Designing a small helical binder for a Methanocella protein

The target is a putative response regulator from Methanocella, possibly just one domain of it: MARTSRKLILITDDEPDVADVIAEKLESIGYRTLKAHSGAECIEMARKSHPDLLFLDIRMEPMNGWEVADAMKNDGNLRDIPVIMVTGVELTLRDIMDRAHLIENYIMKSDASLDKLREAVEDVLTAKTDVERIMGMAGKSGVQKEMLTELKDRYLRKFTQYRSLKKKYSLYSQMYGENGGEQSTAMLSSLKKGLEQQAEDLSHIEKMLMATQPVKRAKRPKKKI

The starting design is a minibinder of 63 residues: DLDEELQKLKRKLRKAVKEAKAGDSESVEEIARILQEIPKLLEKYGYSPEQVAQVIFNIMTFI

The predicted pose of the binder on its target:
């Protein structure tokens, strides 16, 4: 009963002082926290508490944060838990190309201000709420639960990333509009095309979600950029 | 090496984005310049246009 009104965030970092600082910041803005100090402990605690969100450090041993994220996405009971990496190192090219699909967001520890953490958490949890509403509108066939879980996970990640890029597009569009040149205009056009592609991808996933329901088609949410 | 060169560009990009959010209009030009350099770097190392686009998208998503 005591936990029903507040979201629970599991923080995993093998440096307890770092986990403590992050937890204090998140608790100051109304979240409950749990702390794990290894990948194995993280997975065990996630199974027991099923947190709403996981903050995960990359550099841990013997199981690093990417291996934890991969293990969670391969576990049907844990794959619906969104992951934000909070780490002291920049993502490598391999991370960007091969592993970005495992996470909803990424924060450098040097950038982990209260405002940055609040924004990242709110973006992901708002997206999760919207995805849950879409799933309710699509109905519940129950026959393909694993497929629905995979589609829900893909939609959540795409939607979160779409919102992040849209915010940046709006910022850059406002700033370039004041100083616009040919190169800035081309960059903005390219970003806008990327946003349009993401919106089409989201719509495609929505159609797949509706196709898995044997009852009358529910009214779809309007697609707005 | 490629990872080192990319990391330098990403650090410059992150700094320029931070300064642009703080209202520094010159940082907008730096952002555009860096976003033109990253594709050139990746192409120099043989990455396809599709791979380049994916890397740029993910960088912009997470910055």
């Amino acid at each position: 009963m005591a936990r029903t009104s507040r979201k629970l965030i599991l923080i995993t970092d093998d440096e307890p002082d770092v986990a403590d600082v992050i937890a204090e910041k998140l608790e100051s803005i109304g979240y409950r926290t749990l702390k794990a100090h290894s990948g194995a402990e993280c997975i065990e605690m996630a199974r027991k508490s099923h947190p709403d969100l996981l903050f995960l450090d990359i550099r841990m041993e013997p199981m690093n944060g990417w291996e934890v994220a991969d293990a969670m996405k391969n576990d049907g009971n844990l794959r619906d838990i969104p992951v934000i990496m909070v780490t002291g190192v920049e993502l490598t090219l391999r991370d960007i190309m091969d592993r970005a699909h495992l996470i909803e967001n990424y924060i450098m520890k040097s950038d982990a201000s209260l405002d940055k953490l609040r924004e990242a958490v709110e973006d992901v949890l708002t997206a999760k709420t919207d995805v849950e509403r879409i799933m309710g509108m699509a109905g519940k066939s129950g026959v393909q639960k694993e497929m629905l879980t995979e589609l829900k996970d893909r939609y959540l990640r795409k939607f979160t990333q779409y919102r992040s890029l849209k915010k940046k597009y709006s910022l850059y569009s406002q700033m370039y509009g004041e100083n616009g040149g040919e190169q800035s205009t081309a960059m903005l056009s390219s970003l806008k095309k990327g946003l349009e592609q993401q919106a089409e991808d989201l719509s495609h996933i929505e159609k797949m979600l509706m196709a898995t329901q044997p009852v009358k088609r529910a009214k779809r949410p309007k697609k707005k950029i | 090496d490629l990872d080192e060169e990319l990391q330098k560009l990403k650090r410059k990009l992150r700094k320029a984005v931070k300064e642009a959010k703080a209202g520094d209009s010159e940082s907008v030009e730096e952002i555009a310049r860096i976003l033109q350099e990253i594709p050139k770097l990746l192409e120099k190392y043989g990455y396809s246009p599709e791979q380049v686009a994916q890397v740029i998208f993910n960088i912009m998503t997470f910055i």

The binder's three helices meet two neighboring surfaces of the target. One has a hydrophobic patch of Leu93, Ile96, Met97 and Ala100, with acidic Glu90 and Asp111 nearby. The other is helical and includes Gln161, Lys168, Tyr172, Met175 and Met187. All structures and binding outcomes here come from computation, and none from measurement. Each variant is built on the running best, initially the starting design, and compared with it.

The first variant has proline in place of Ala32 and tyrosine in place of Leu42, both in the binder's second helix. Ala32 grazes the target's Tyr176, Ser184 and Met187, while Leu42 rests on target Leu93. This variant is inferior by the score, and the model cannot place it reliably. Proline may disrupt the helix, or tyrosine may crowd Leu93.

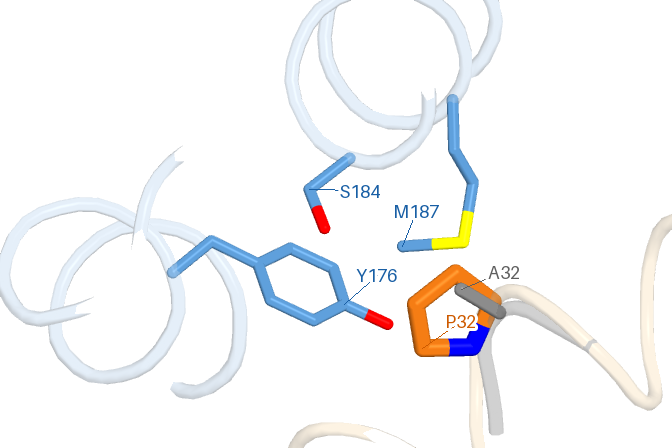
Proline in place of Ala32, overlaid on the earlier pose near Tyr176, Ser184 and Met187, with the old side chain gray, the new one orange and target residues blue. Here and below, any dashes link polar atoms that lie close in one sampled model; the text goes by what most predictions agree on, which may be fewer bonds.

In the same binder helix, aspartate goes in place of Gln36, which lies against target Gln183, and glutamine in place of Glu37, which has no lasting contact. By the score the result is inferior, with no dependable pose. Aspartate is shorter and less suited to helices than glutamine, which may matter, though the pair is not separated.

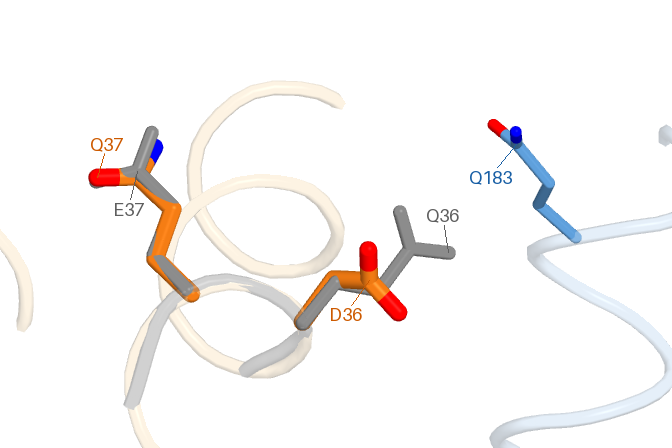
Aspartate in place of Gln36 and glutamine in place of Glu37, overlaid on the earlier pose near Gln183.

Next comes glutamine in place of Phe57, a residue of the binder's third helix that presses on target Leu165 and Gln198. The variant is inferior by the score and its position is uncertain. This design may depend on the ring's hydrophobic contact.

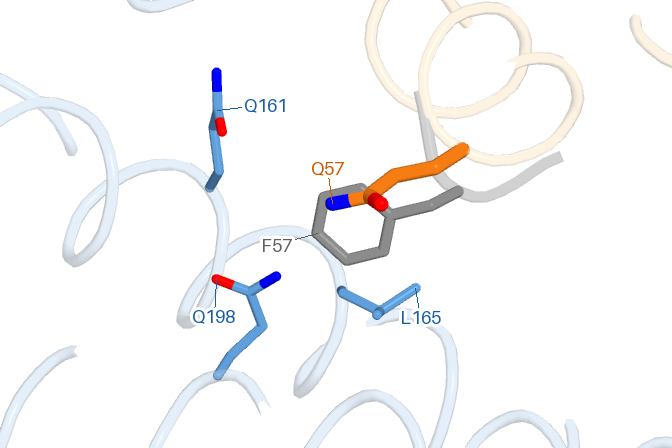
Glutamine in place of Phe57, overlaid on the earlier pose near Gln161, Leu165 and Gln198.

The binder's first helix receives valine in place of Gln7, which touches target Glu90, and tyrosine in place of Lys18, which forms a salt bridge with target Asp111. The score is about level. Val7 still meets Glu90, Tyr18 finds no steady partner, and binder Lys10 leaves Ile96. The salt bridge seems to count for little.

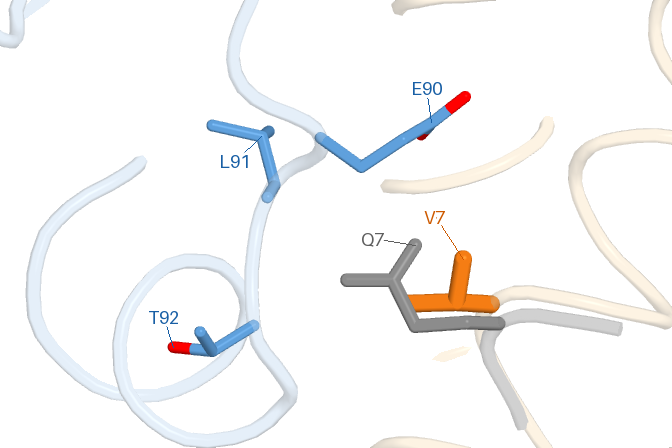
Valine in place of Gln7, near Glu90, Leu91 and Thr92.

Alanine in place of Gln51 is combined with tyrosine in place of Phe57. In the binder's third helix, the old residues contact target Met97 and the Leu165 and Gln198 pair, respectively. The combination is inferior by the score, and no trustworthy pose emerges. Either reduced cover for Met97 or an awkward new hydroxyl could be responsible.

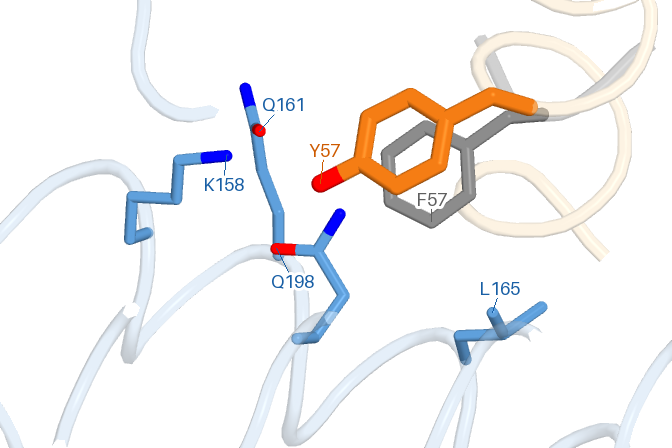
Tyrosine in place of Phe57, overlaid on the earlier pose near Lys158, Gln161, Leu165 and Gln198.

Tyrosine in place of binder Lys18, the partner of target Asp111, now appears alone. By the score it is comparable to the running best. Tyr18 again makes no steady contact, while binder Met60 reaches Leu191 and binder Lys21 leaves Leu171. The bridge looks dispensable, perhaps because water competes for these charges.

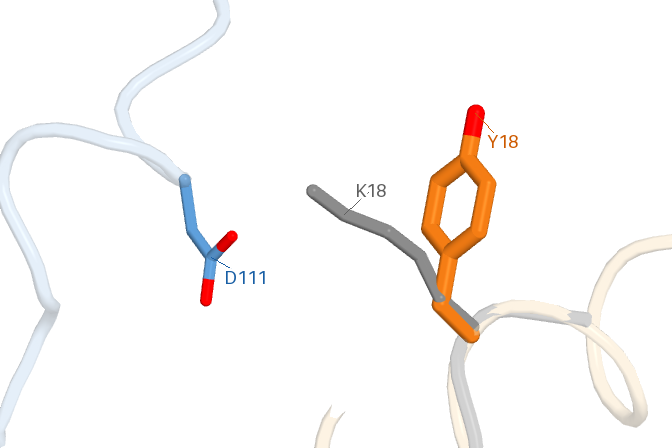
Tyrosine in place of Lys18, near Asp111.

Another variant has aspartate in place of binder Ala32, close to target Met187, and glutamate in place of binder Met60, which lies on Tyr172 and hydrogen bonds to Lys168 through its backbone. It proves inferior by the score, without a credible pose. Both substitutions bring charge toward hydrophobic surface, where shedding water is likely to be costly.

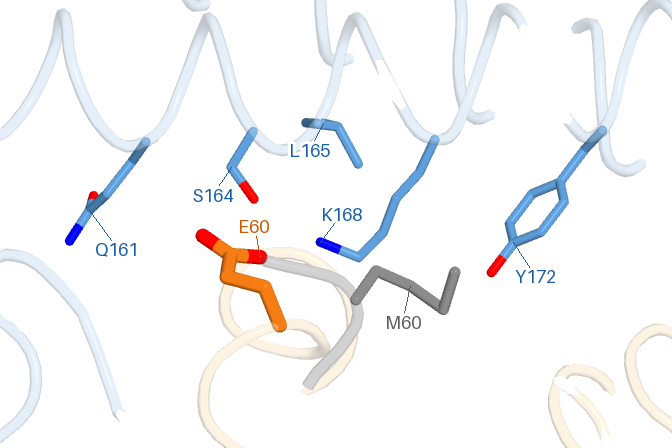
Glutamate in place of Met60, overlaid on the earlier pose near Leu165, Lys168 and Tyr172.

Glutamine in place of Lys18 alters the binder's partner for Asp111, and methionine in place of Ile31 alters a second-helix contact with target Tyr172. The score hardly moves. Gln18 only brushes Asp111, and Met31 keeps the Tyr172 contact, suggesting that either hydrophobic side chain can cover the ring.

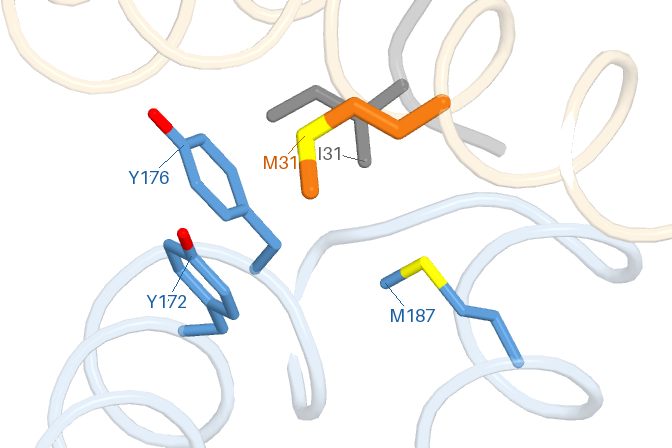
Methionine in place of Ile31, near Tyr172, Tyr176 and Met187.

The binder next takes isoleucine in place of Lys21 and methionine in place of Leu35. Lys21 touches target Leu171 and sits near the like charge of Lys116, while Leu35 lies on Met187. The two designs are about equal by the score. Both packing contacts survive, and binder Met60 gains Leu191. Removing the charge pairing brings no evident benefit in this combination.

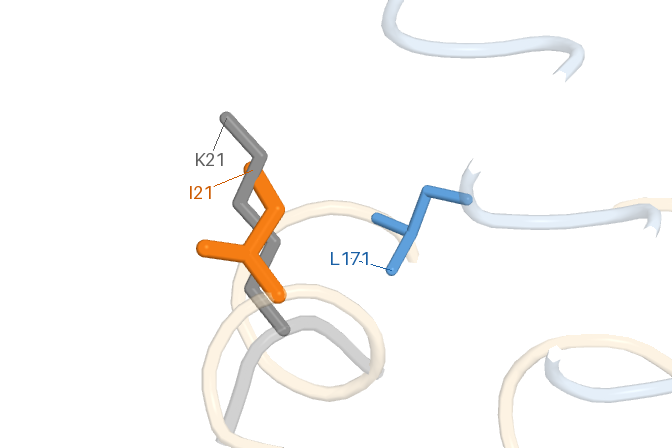
Isoleucine in place of Lys21, near Leu171.

Arginine in place of Lys21 keeps a positive charge on the binder beside target Leu171 and Lys116. This too is roughly even by the score. Arg21 still touches Leu171 and now approaches both Lys116 and Lys168. The position appears tolerant, possibly because long charged side chains can bend toward water.

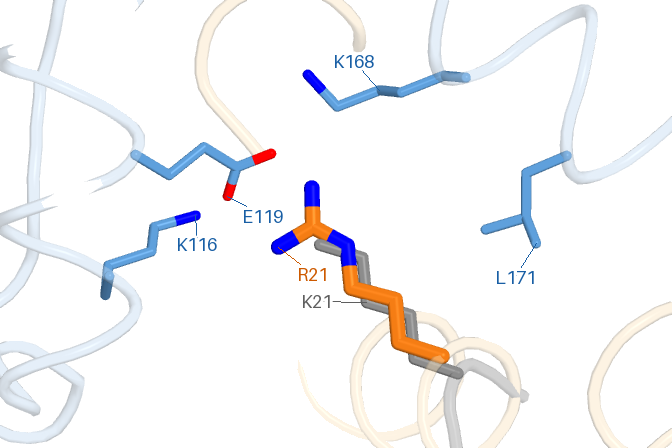
Arginine in place of Lys21, near Lys116, Glu119, Lys168 and Leu171.

Toward the binder's end, aspartate goes in place of Asn58 and threonine in place of Ile63. Asn58 packs against target Ile96 and hydrogen bonds to its backbone, and terminal Ile63 skims Lys168. The variant is inferior by the score and cannot be placed with confidence. A charge beside Ile96, unable to donate a hydrogen bond, is a plausible cause, though threonine may contribute.

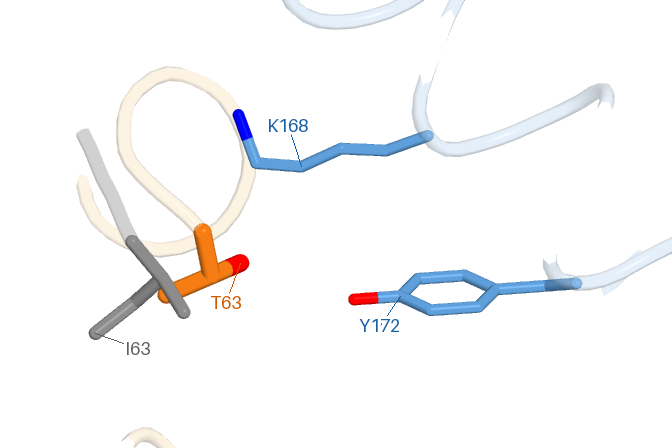
Threonine in place of Ile63, overlaid on the earlier pose near Lys168 and Tyr172.

Asparagine in place of Asp24 changes a binder loop residue that grazes target Met175. It comes with serine in place of Thr61, which touches Gln161 and hydrogen bonds through its backbone to Ser164 and Lys168. The pair is superior by the score and becomes the running best. Asn24 still grazes Met175, and Ser61 loses only the Lys168 bond. Elsewhere in the binder, Ala20 gains Tyr172, Asn58 bonds to Gln161, Lys21 moves away from Lys116, and Lys10 and Val28 lose contacts. A small repositioning may explain the gain, but neither substitution can be singled out.

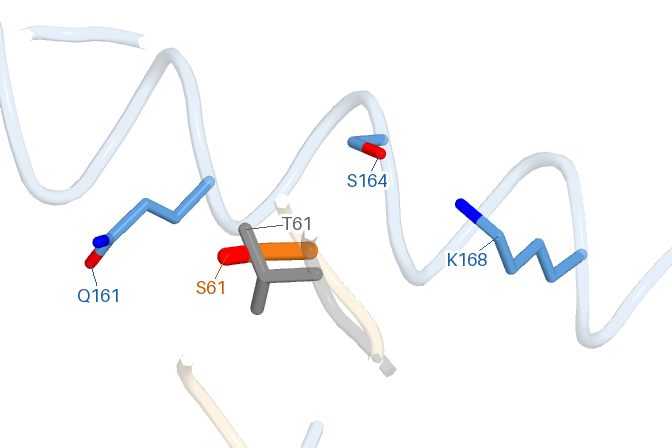
Serine in place of Thr61, near Gln161, Ser164 and Lys168.

Isoleucine is then put in place of binder Asn58, which now touches target Ile96 and hydrogen bonds to Gln161. By the score this variant is superior, and it is carried forward. Ile58 gives up the hydrogen bond but covers both Ile96 and Ala100, and binder Leu35 settles against Met187. This lone substitution suggests that the patch prefers hydrophobic cover to a polar partner.

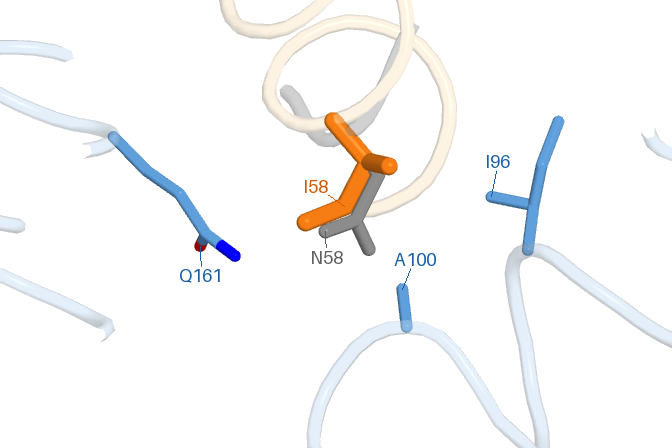
Isoleucine in place of Asn58, near Ile96, Ala100 and Gln161.

The following variant has leucine in place of binder Ala32, now nestled against target Gln183, Ser184 and Met187, and phenylalanine in place of binder Gln51, on Met97. It is far inferior by the score, with no reliable pose. Both substitutions add bulk where the surfaces already meet, so crowding at either site is plausible.

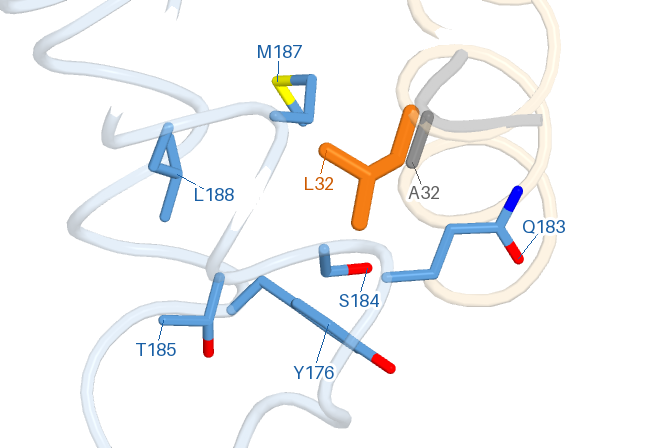
Leucine in place of Ala32, overlaid on the earlier pose near Gln183, Ser184 and Met187.

Glutamine in place of binder Phe57 returns on the current design, where the ring contacts target Gln161, Leu165 and Gln198. The outcome is far inferior by the score, and the pose is again unresolved. This design also seems to rely on the ring.

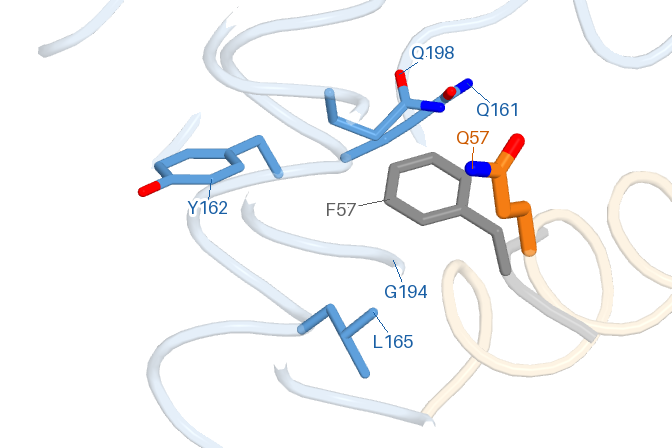
Glutamine in place of Phe57, overlaid on the earlier pose near Gln161, Leu165, Gly194 and Gln198.

Next, the binder has isoleucine in place of Lys10 and lysine in place of Arg33. Lys10 forms a salt bridge with target Glu90 and bonds to the Leu91 backbone, while Arg33 brushes Gln183. The variant is far superior by the score and takes over as the running best. Ile10 only grazes Ile96, and Lys33 has no steady contact. Binder Gln7 now bonds to the Leu91 backbone and Arg11 pairs with Glu90, while Arg14 loses Glu90 and Phe62 loses Leu91. Neighbors thus inherit the polar roles of Lys10, perhaps seating the helix better, but the contacts do not explain so large a gain.

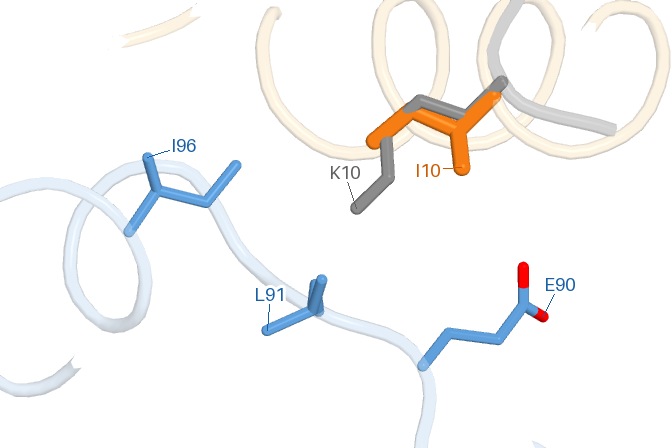
Isoleucine in place of Lys10, near Glu90, Leu91 and Ile96.

Glutamine in place of Phe57 is now paired with valine in place of Ile63. The binder's ring still contacts Gln161, Leu165 and Gln198, and the backbone of Ile63 bonds to target Lys116. This variant is superior by the score, and both substitutions are kept. Gln57 only skims Leu165, Gly194 and Gln198, while Val63 retains the backbone bond. Binder Ser61 loses its bond to Ser164, and Lys21, which had drifted back toward Lys116, moves away. The contacts offer no clear reason for the gain. Valine or the preceding pair of substitutions may have made the ring unnecessary.

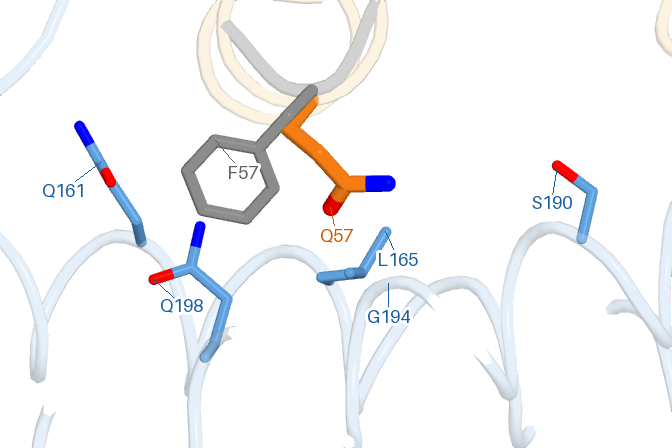
Glutamine in place of Phe57, near Gln161, Leu165, Gly194 and Gln198.

Isoleucine in place of Ser61 enlarges a binder residue lying against target Gln161. The score is essentially unchanged, so serine stays. Ile61 keeps that contact, binder Phe62 regains Leu91, and Lys21 nears Lys116 again. There seems to be room here, but little reward for filling it.

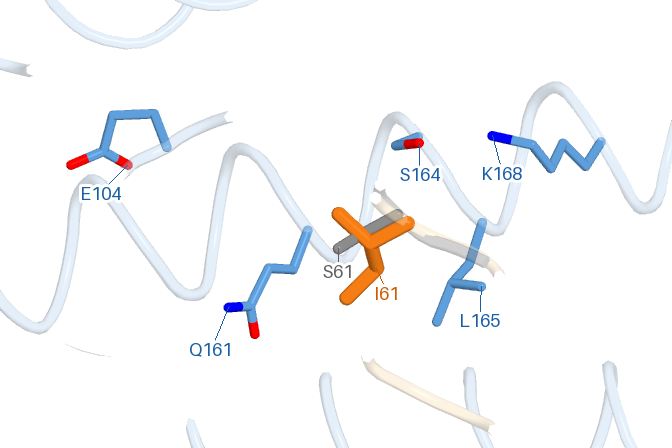
Isoleucine in place of Ser61, near Gln161, Ser164, Leu165 and Lys168.

The best design overall carries Ile10, Asn24, Lys33, Gln57, Ile58, Ser61 and Val63. It is far superior to the start by the score, and its interface is predicted with confidence: DLDEELQKLIRKLRKAVKEAKAGNSESVEEIAKILQEIPKLLEKYGYSPEQVAQVIQIIMSFV

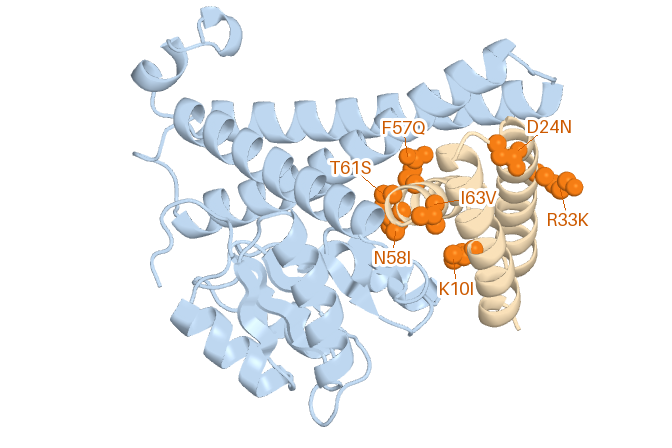
The final complex, with the target pale blue, the binder pale orange and side chains that differ from the start as orange spheres.

The predictions favor hydrophobic cover for the target's Leu93, Ile96, Met97 and Ala100. Binder Leu2, Leu6, Leu42, Tyr47, Val55, Ile58, Ile59 and Phe62 supply it, although only isoleucine at 58 shows a benefit in isolation. On the other surface, binder Val28, Ile31 and Leu35 cover Tyr172, Met175 and Met187, with methionine tolerated at 31 and 35. Polar binder residues complete the modelled interface, with Gln7 bonding to the Leu91 backbone and Arg11 pairing with Glu90. Binder positions 18, 21 and 61 accept varied side chains.

The predictions also favor keeping binder position 32 small and avoiding negative charge at 58 and 60, though these cautions come from paired substitutions. Position 57 depends on context: losing phenylalanine is predicted to weaken binding in the earlier designs, yet glutamine is accepted alongside Ile10, Lys33 and Val63.